# Side-chain changes in a nanobody against a cupin domain

The target is a cupin type-2 domain-containing protein from Formimonas warabiya, possibly one domain of the full protein.

Target sequence: MSEKVLEAWETKGRVYVRGLDGDYDLKEERRRIRALPRVLKTSQIPFKGGPRMFNKVILDPKYGGTQTIYLHMKVILPGTESQLHGHQNDALLYILDGSGFSTEDGVRYDWKAGDMVIVQAGVVHQHFCTSEVPARILIIKSKSLAMFANLTFQGLVTPANKESLPGWEGYKPED

The site combines a strand surface (F101, T103, R108, Q126, F128) with loops that carry P78 to E81, T130 to E132 and N161 to P166. The binder is a 113-residue nanobody, numbered sequentially along its chain rather than by an antibody scheme.

Starting nanobody: DVQLVESGGGLVQPGGSLRLSCAASESTIRLYSMAWYRQGPGEQRELVAVITTGGNTFYADSVKGRFTISRDNAKNMVYLLMSNLRPEDTAVYYCNRLASGPWGQGTQVTVSS

Predicted complex (target, then binder):
């Protein structure tokens, strides 16, 4: 995990600071959360990253209205793969489009649109798009709970390839 | 645009070894995860082995521990070392990038019982 990602997860003036100052009910934080939107217009959230793999963070304790659920959408271009990494939070991958496989501790698990993939806590894993169309994956994680508890652990083994993919120059995913 | 030519197949006895080669016409193959596939008579093409651009490898369960994929980007080559061959490994073997695309002629591997 890069230094930039860790800095983005630091919580200036967030839950722990607020809750640790001697007030044991979190009334003000609860009130703030209750005022957050209940419907997210995900088409208004841009994808970031590239040129081969794109990510859109939809639900994050920093910006969202839930405390335990982290949600993002990932797009992986044909014939390419995610980074190889592991983390303590588990994840569920719902495949919206395309097909491919994931490896979990070296074991291959194939998937296609409509499938749900389980990434168990702590496994070293990687996702591969084998279809001619990009793989579009909705990812649901217990990561926000771990972030709240300050127990987020993640390790990078192999970074994703950042070179432009021939035939896909300038590609930008949309909802 | 990029042509892939498979070679190295042949007739071999069970337990034998073969090394398949895949020659690419252009150095742009270094930008792709590369794979070996195989297709037996009347069967669908199946993914056998993958090597990523970062050098990580993985294999179908049926060949794990017996096959080794490698690449030499300086020579525009991908290889499949096959050991302890079994009759069920009989197939036409194809090299390609990890996604579906144009296929070459392949190279026939026949393991006679």
């Amino acid at each position: 995990m890069s230094e930039k990602v860790l800095e983005a997860w630091e919580t200036k003036g967030r839950v722990y600071v607020r809750g640790l100052d001697g007030d044991y009910d979190l009334k003000e934080e609860r009130r703030r959360i209750r005022a957050l939107p209940r419907v997210l217009k995900t088409s208004q959230i841009p994808f970031k990253g590239g040129p081969r793999m794109f990510n859109k963070v939809i639900l994050d304790p920093k910006y969202g209205g839930t405390q335990t659920i982290y949600l993002h959408m990932k797009v992986i271009l044909p014939g390419t793969e995610s980074q190889l990494h592991g983390h303590q939070n588990d994840a569920l991958l719902y495949i919206l489009d395309g097909s491919g496989f994931s490896t979990e501790d070296g074991v291959r698990y194939d998937w296609k649109a409509g499938d749900m993939v389980i990434v168990q806590a702590g496994v070293v894993h990687q996702h591969f798009c084998t279809s001619e169309v990009p793989a579009r994956i909705l990812i649901i994680k217990s990561k926000s709970l771990a972030m709240f508890a300050n127990l987020t652990f993640q390790g990078l083994v192999t970074p994703a390839n950042k070179e432009s993919l021939p035939g896909w120059e300038g590609y930008k995913p949309e909802d | 645009d990029v042509q892939l030519v498979e070679s190295g197949g042949g007739l071999v006895q069970p337990g034998g070894s073969l090394r398949l080669s895949c020659a690419a016409s252009e150095s742009t193959i270094r930008l792709y995860s590369m794979a070996w596939y195989r297709q037996g008579p009347g069967e669908q093409r199946e993914l056998v082995a993958v090597i990523t651009t970062g050098g990580n490898t993985f294999y179908a369960d049926s060949v794990k521990g017996r096959f080794t994929i490698s690449r030499d980007n300086a020579k525009n080559m991908v290889y499949l070392l096959m050991s302890n061959l079994r009759p069920e490994d009989t197939a036409v073997y194809y090299c390609n990038r990890l996604a579906s695309g144009p296929w070459g002629q392949g190279t026939q591997v026949t393991v006679s019982s």

All structures here are computed, so every effect on binding is a prediction rather than a measurement. Each variant is compared with the baseline, the best design up to that point.

## CDR1 and its partner loops

Variant 1 changes Y to H at position 32, N to S at 56 and S to Y at 100, and is strongly disfavored by the calculation. In the baseline, binder Y32 rests on target L165 and P166, N56 grazes the target, and S100 lies against target E132. The variant has no reliable pose, so reduced nonpolar contact at 32 and crowding at 100 are only possibilities.

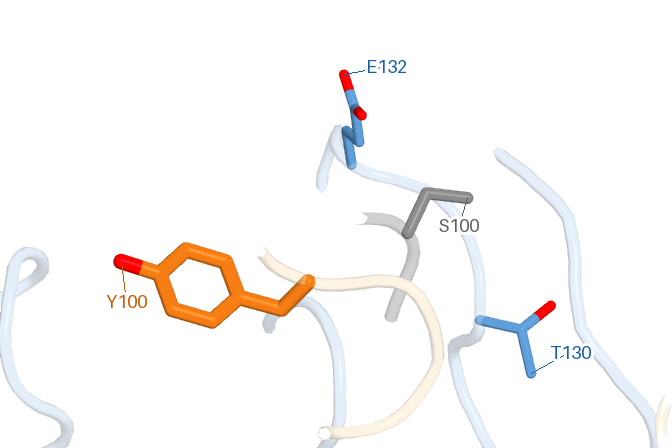
S to Y at 100 near target T130 and E132, overlaid on the earlier pose, with the old side chain gray, the new one orange and target residues blue. The close-ups each come from a single predicted structure, whose polar contacts are dashed; the text goes by what most predictions agree on, which may be fewer bonds.

Variant 2 combines Y to M at position 32, S to D at 33 and S to I at 100. The modelled interaction gets much weaker, and the binder's placement becomes uncertain. Binder S33 normally hydrogen-bonds to target E81, and an aspartate there could repel that acid, although the other changes may contribute.

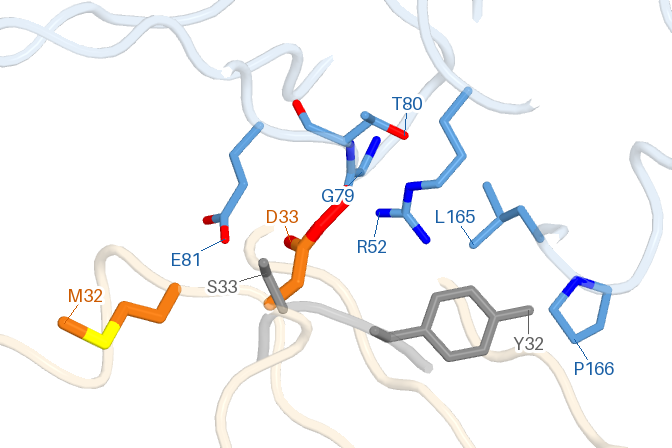
S to D at 33 and Y to M at 32, with target G79, E81, L165 and P166.

Variant 3 changes only S to K at position 33, which is predicted to diminish binding sharply. Lysine might seem a natural replacement for the serine bonded to target E81, yet no dependable complex emerges. The position probably lacks room for a long charged side chain.

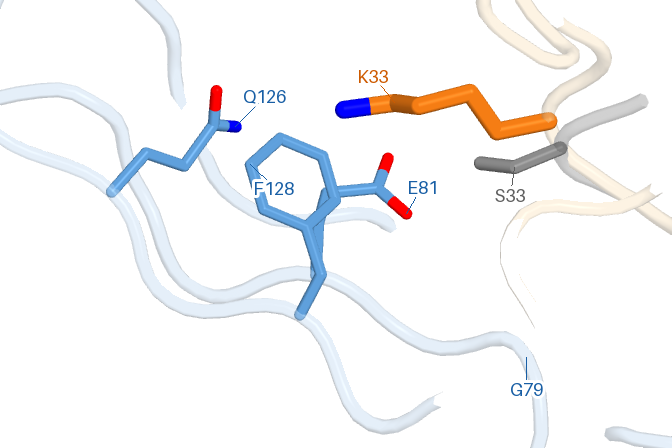
S to K at 33, with target G79, E81, Q126 and F128.

## CDR2 and the strand surface

With Y to I at position 32, S to V at 33 and F to W at 58, variant 4 is predicted to boost binding. Binder V33 trades the serine's hydrogen bond for close contact with target T80 and E81. W58 gives up target F101 and F128, keeps T103, reaches R108 and hydrogen-bonds to the G106 backbone, which phenylalanine's ring cannot do. I32 makes no lasting contact, while binder R97 gains a salt bridge to target E132. No single change can be credited, and all three enter the baseline.

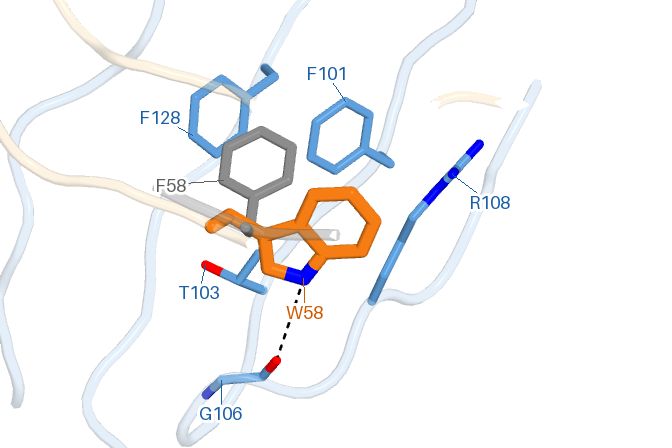
F to W at 58, with target F101, T103, G106, R108 and F128.

Variant 5 carries T to H at position 52, N to I at 56 and L to F at 98, a set predicted to be very harmful. In the baseline, binder T52 meets target E81 and F128, N56 hydrogen-bonds to T158, and L98 sits on F101, F128 and T130. Isoleucine cannot make that side-chain bond and the two rings may crowd F128, but no trustworthy pose is available to check this.

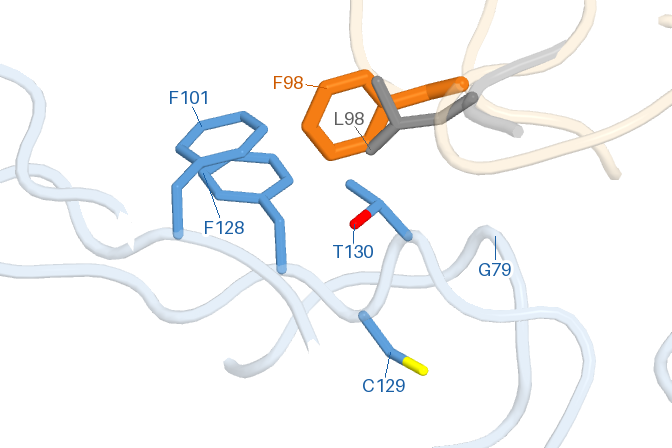
L to F at 98, overlaid on the earlier pose, with target F101, F128 and T130.

## Contacts with the target's glutamates

Variant 6 changes R to K at position 30, and the modelled interaction gets weaker. Binder R30 forms a salt bridge with target E163, whereas K30 holds no steady contact. A new hydrogen bond from binder S100 to target E132 does not compensate. Since the charge is unchanged, arginine's reach and broad guanidinium group probably matter.

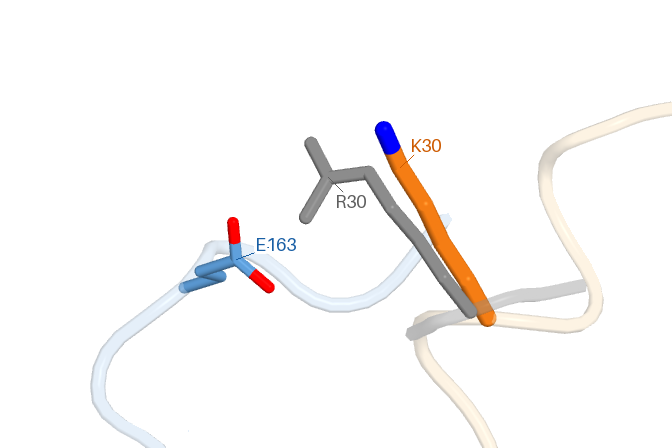
R to K at 30, with target E163.

The changes in variant 7 are T to N at position 52, G to L at 54 and R to I at 97. The calculation heavily disfavors them and cannot place the binder with confidence. Isoleucine cannot keep the salt bridge from binder R97 to target E132. Asparagine may fit poorly against target E81 and F128, and leucine adds bulk where glycine only skims E81 and T158.

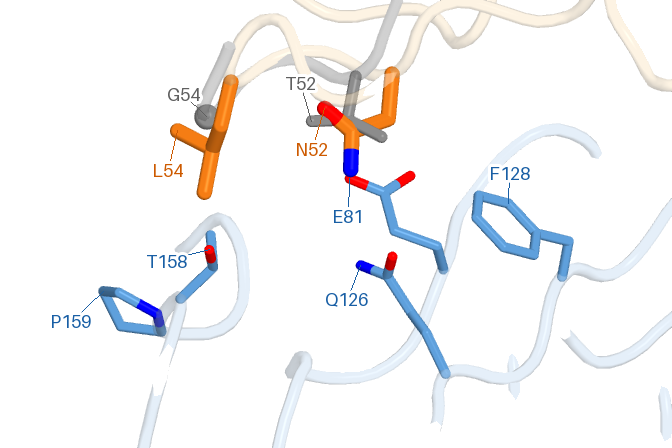
T to N at 52 and G to L at 54, with target E81, Q126, F128 and T158.

Variant 8, with V to K at position 33, T to H at 52 and L to N at 98, is predicted to lose much of its binding. Its pose is unresolved. Lysine at 33, already harmful alone in variant 3, replaces the valine beside target T80 and E81. Histidine adds bulk nearby, and asparagine puts a polar group where leucine covered two target phenylalanines.

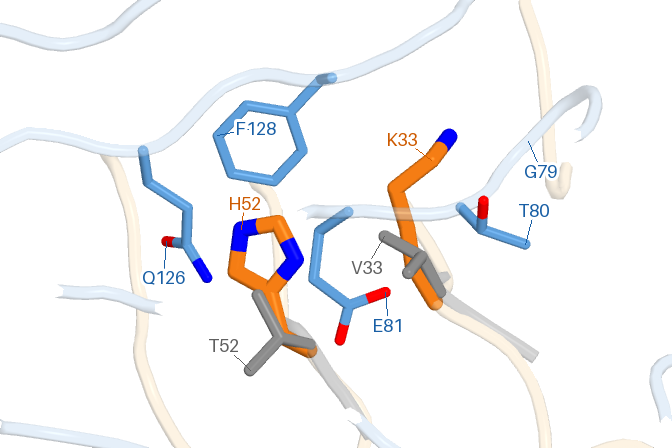
T to H at 52 and V to K at 33, overlaid on the earlier pose, with target T80, E81 and F128.

Variant 9 changes T to S at position 52 and is favored by the calculation. Serine stays against target E81 but leaves F128. Binder V33 now reaches F128 and forms a backbone-to-backbone hydrogen bond with target G79, while binder T53 settles against E81. Removing a methyl group seems to let the neighbors move closer in this background. S52 joins the baseline.

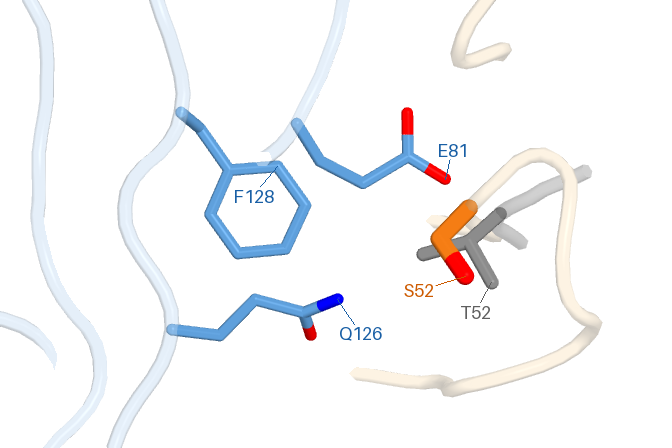
T to S at 52, with target E81, Q126 and F128.

## CDR3 and the nonpolar contacts

Variant 10 changes L to Y at position 98, A to T at 99 and G to Y at 101. The modelled interaction becomes far weaker, with no well-defined pose. Binder L98 had covered target F101, F128 and T130, whereas A99 only brushed the target and G101 had no regular contact. All three replacements are larger and may overfill the space or reshape CDR3.

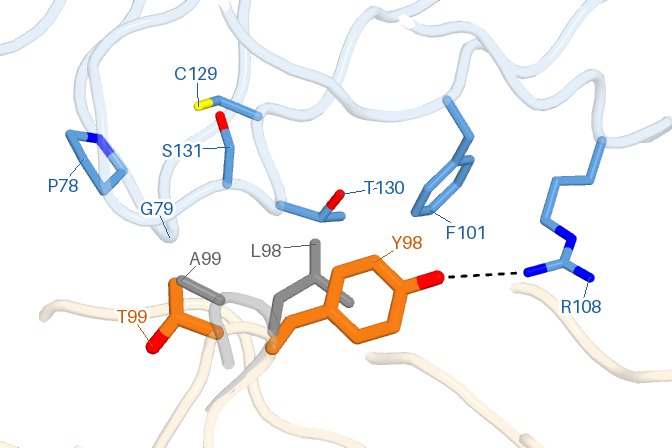
L to Y at 98 and A to T at 99, with target P78, G79, F101 and T130.

Variant 11 brings together L to G at position 31, W to F at 58 and A to S at 99, and is predicted to diminish binding greatly. Binder G31 keeps the backbone hydrogen bond to target R52 but loses leucine's contacts with E163 and P166. F58 exchanges target R108 for F101 and F128, S99 touches P78, and binder V33 loses its hold on G79. The missing leucine is a plausible cause, though it is not isolated.

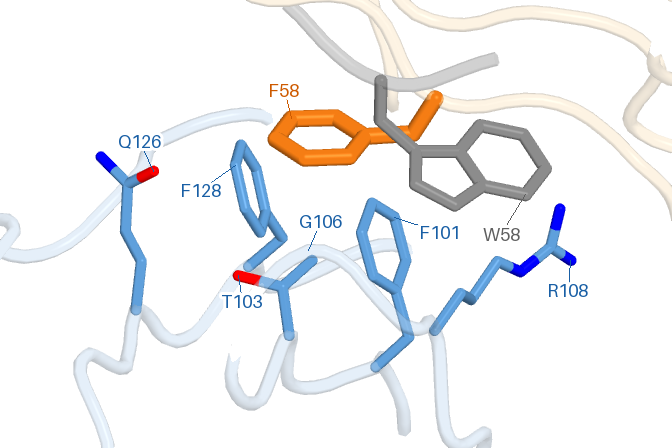
W to F at 58, with target F101, T103, R108 and F128.

In variant 12, R to Y at position 30, L to G at 31 and V to F at 33 are together predicted to be severely harmful. No credible pose is found. The first two changes remove side chains that hold target E163 and P166. The third puts a large ring where valine fits among target G79, T80, E81 and F128.

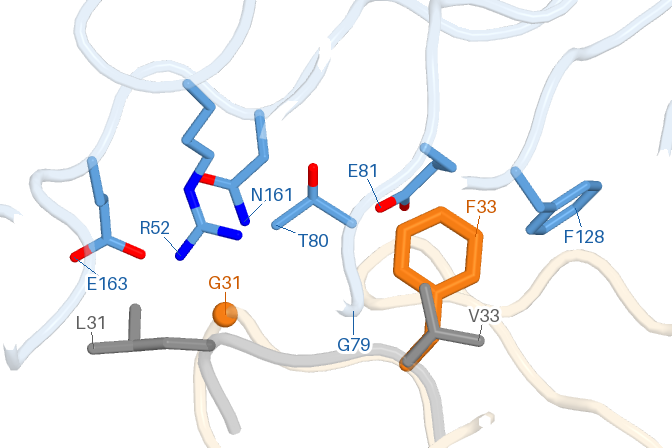
V to F at 33 and L to G at 31, overlaid on the earlier pose, with target R52, E81, F128 and E163.

## Positions 52, 56 and 100

Variant 13 changes S to N at position 52, N to S at 56 and S to Y at 100. It is strongly disfavored, and its docking is uncertain. Baseline N56 hydrogen-bonds to target Q126 and T158 and touches L84, partners that serine may be too short to reach. The larger residues at 52 and 100 may also clash near target E81 and E132.

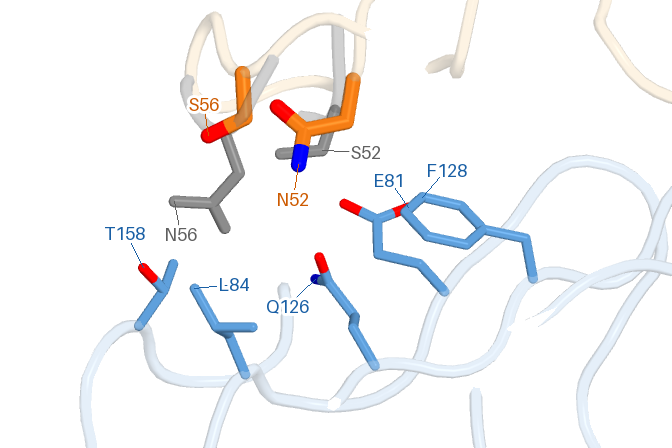
N to S at 56 and S to N at 52, with target E81, L84, Q126 and T158.

For variant 14, which has N to G at position 56, W to F at 58 and S to G at 100, the modelled interaction gets weaker. Binder G56 loses the asparagine's hydrogen bonds, and F58 again shifts from target R108 to F101 and F128. Binder V33 and S52 both leave target E81. These losses probably matter more than that of S100's faint contacts.

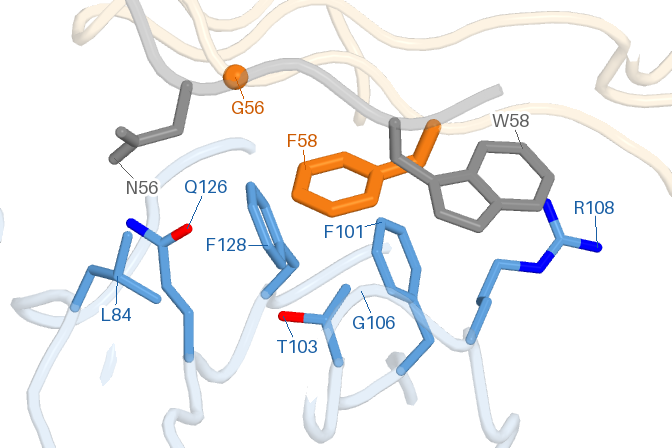
W to F at 58 and N to G at 56, with target L84, F101, R108, Q126 and F128.

Variant 15 changes I to Y at position 32, S to T at 52 and S to G at 100, and is predicted to be helpful. Binder Y32 lies on target L165 and P166, where isoleucine made only glancing contact with L165. T52 regains target F128, and G100 just brushes E132. Binder L98 and A99 gain target G79 and T130 respectively, although V33 loses its bond to G79. Since serine was preferred at 52 in variant 9, the gain may come from the tyrosine, the glycine or the combination. All three changes are kept.

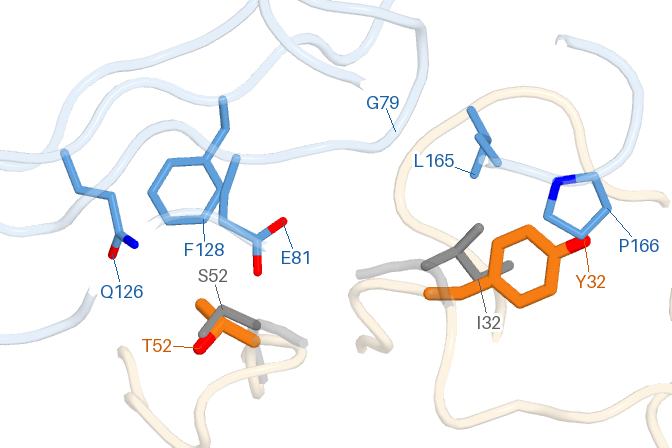
S to T at 52 and I to Y at 32, with target E81, F128, L165 and P166.

## The interface as a whole

Variant 15 is the best design overall, with a confidently modelled interface and predicted binding far stronger than the starting design's. Its net changes are S to V at position 33, F to W at 58 and S to G at 100.

Final nanobody: DVQLVESGGGLVQPGGSLRLSCAASESTIRLYVMAWYRQGPGEQRELVAVITTGGNTWYADSVKGRFTISRDNAKNMVYLLMSNLRPEDTAVYYCNRLAGGPWGQGTQVTVSS

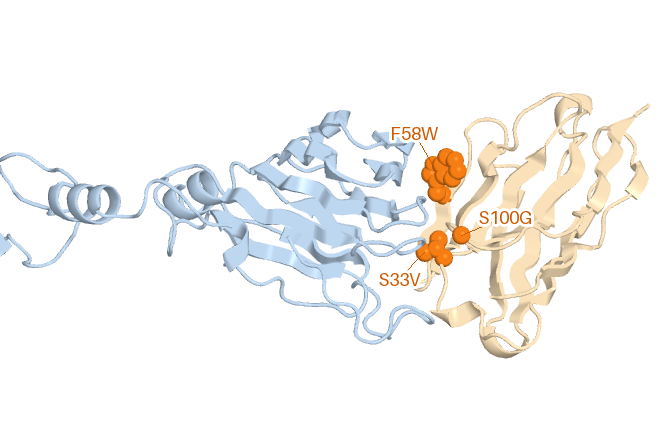
The whole final complex, with the target pale blue, the binder pale orange and side chains that differ from the start as orange spheres.

For the target's E163 to P166 loop, the predictions favor binder arginine at 30, with leucine at 31 and tyrosine at 32 providing nonpolar contact. Around target E81, they favor small uncharged residues: valine at 33, serine or threonine at 52, and the hydrogen-bonding T53. On the strands, the preferred design uses asparagine at 56 to bond to target T158, tryptophan at 58 against T103 and R108, and leucines at 47 and 98 on F101, with L98 also covering F128.

Lysine at binder position 30 or 33 is disfavored even as a single change. With less certainty, because they occur only in combinations, the predictions also argue against stripping the side chain from 31 or 56, replacing L98, or adding bulk at 33, 52 or 100.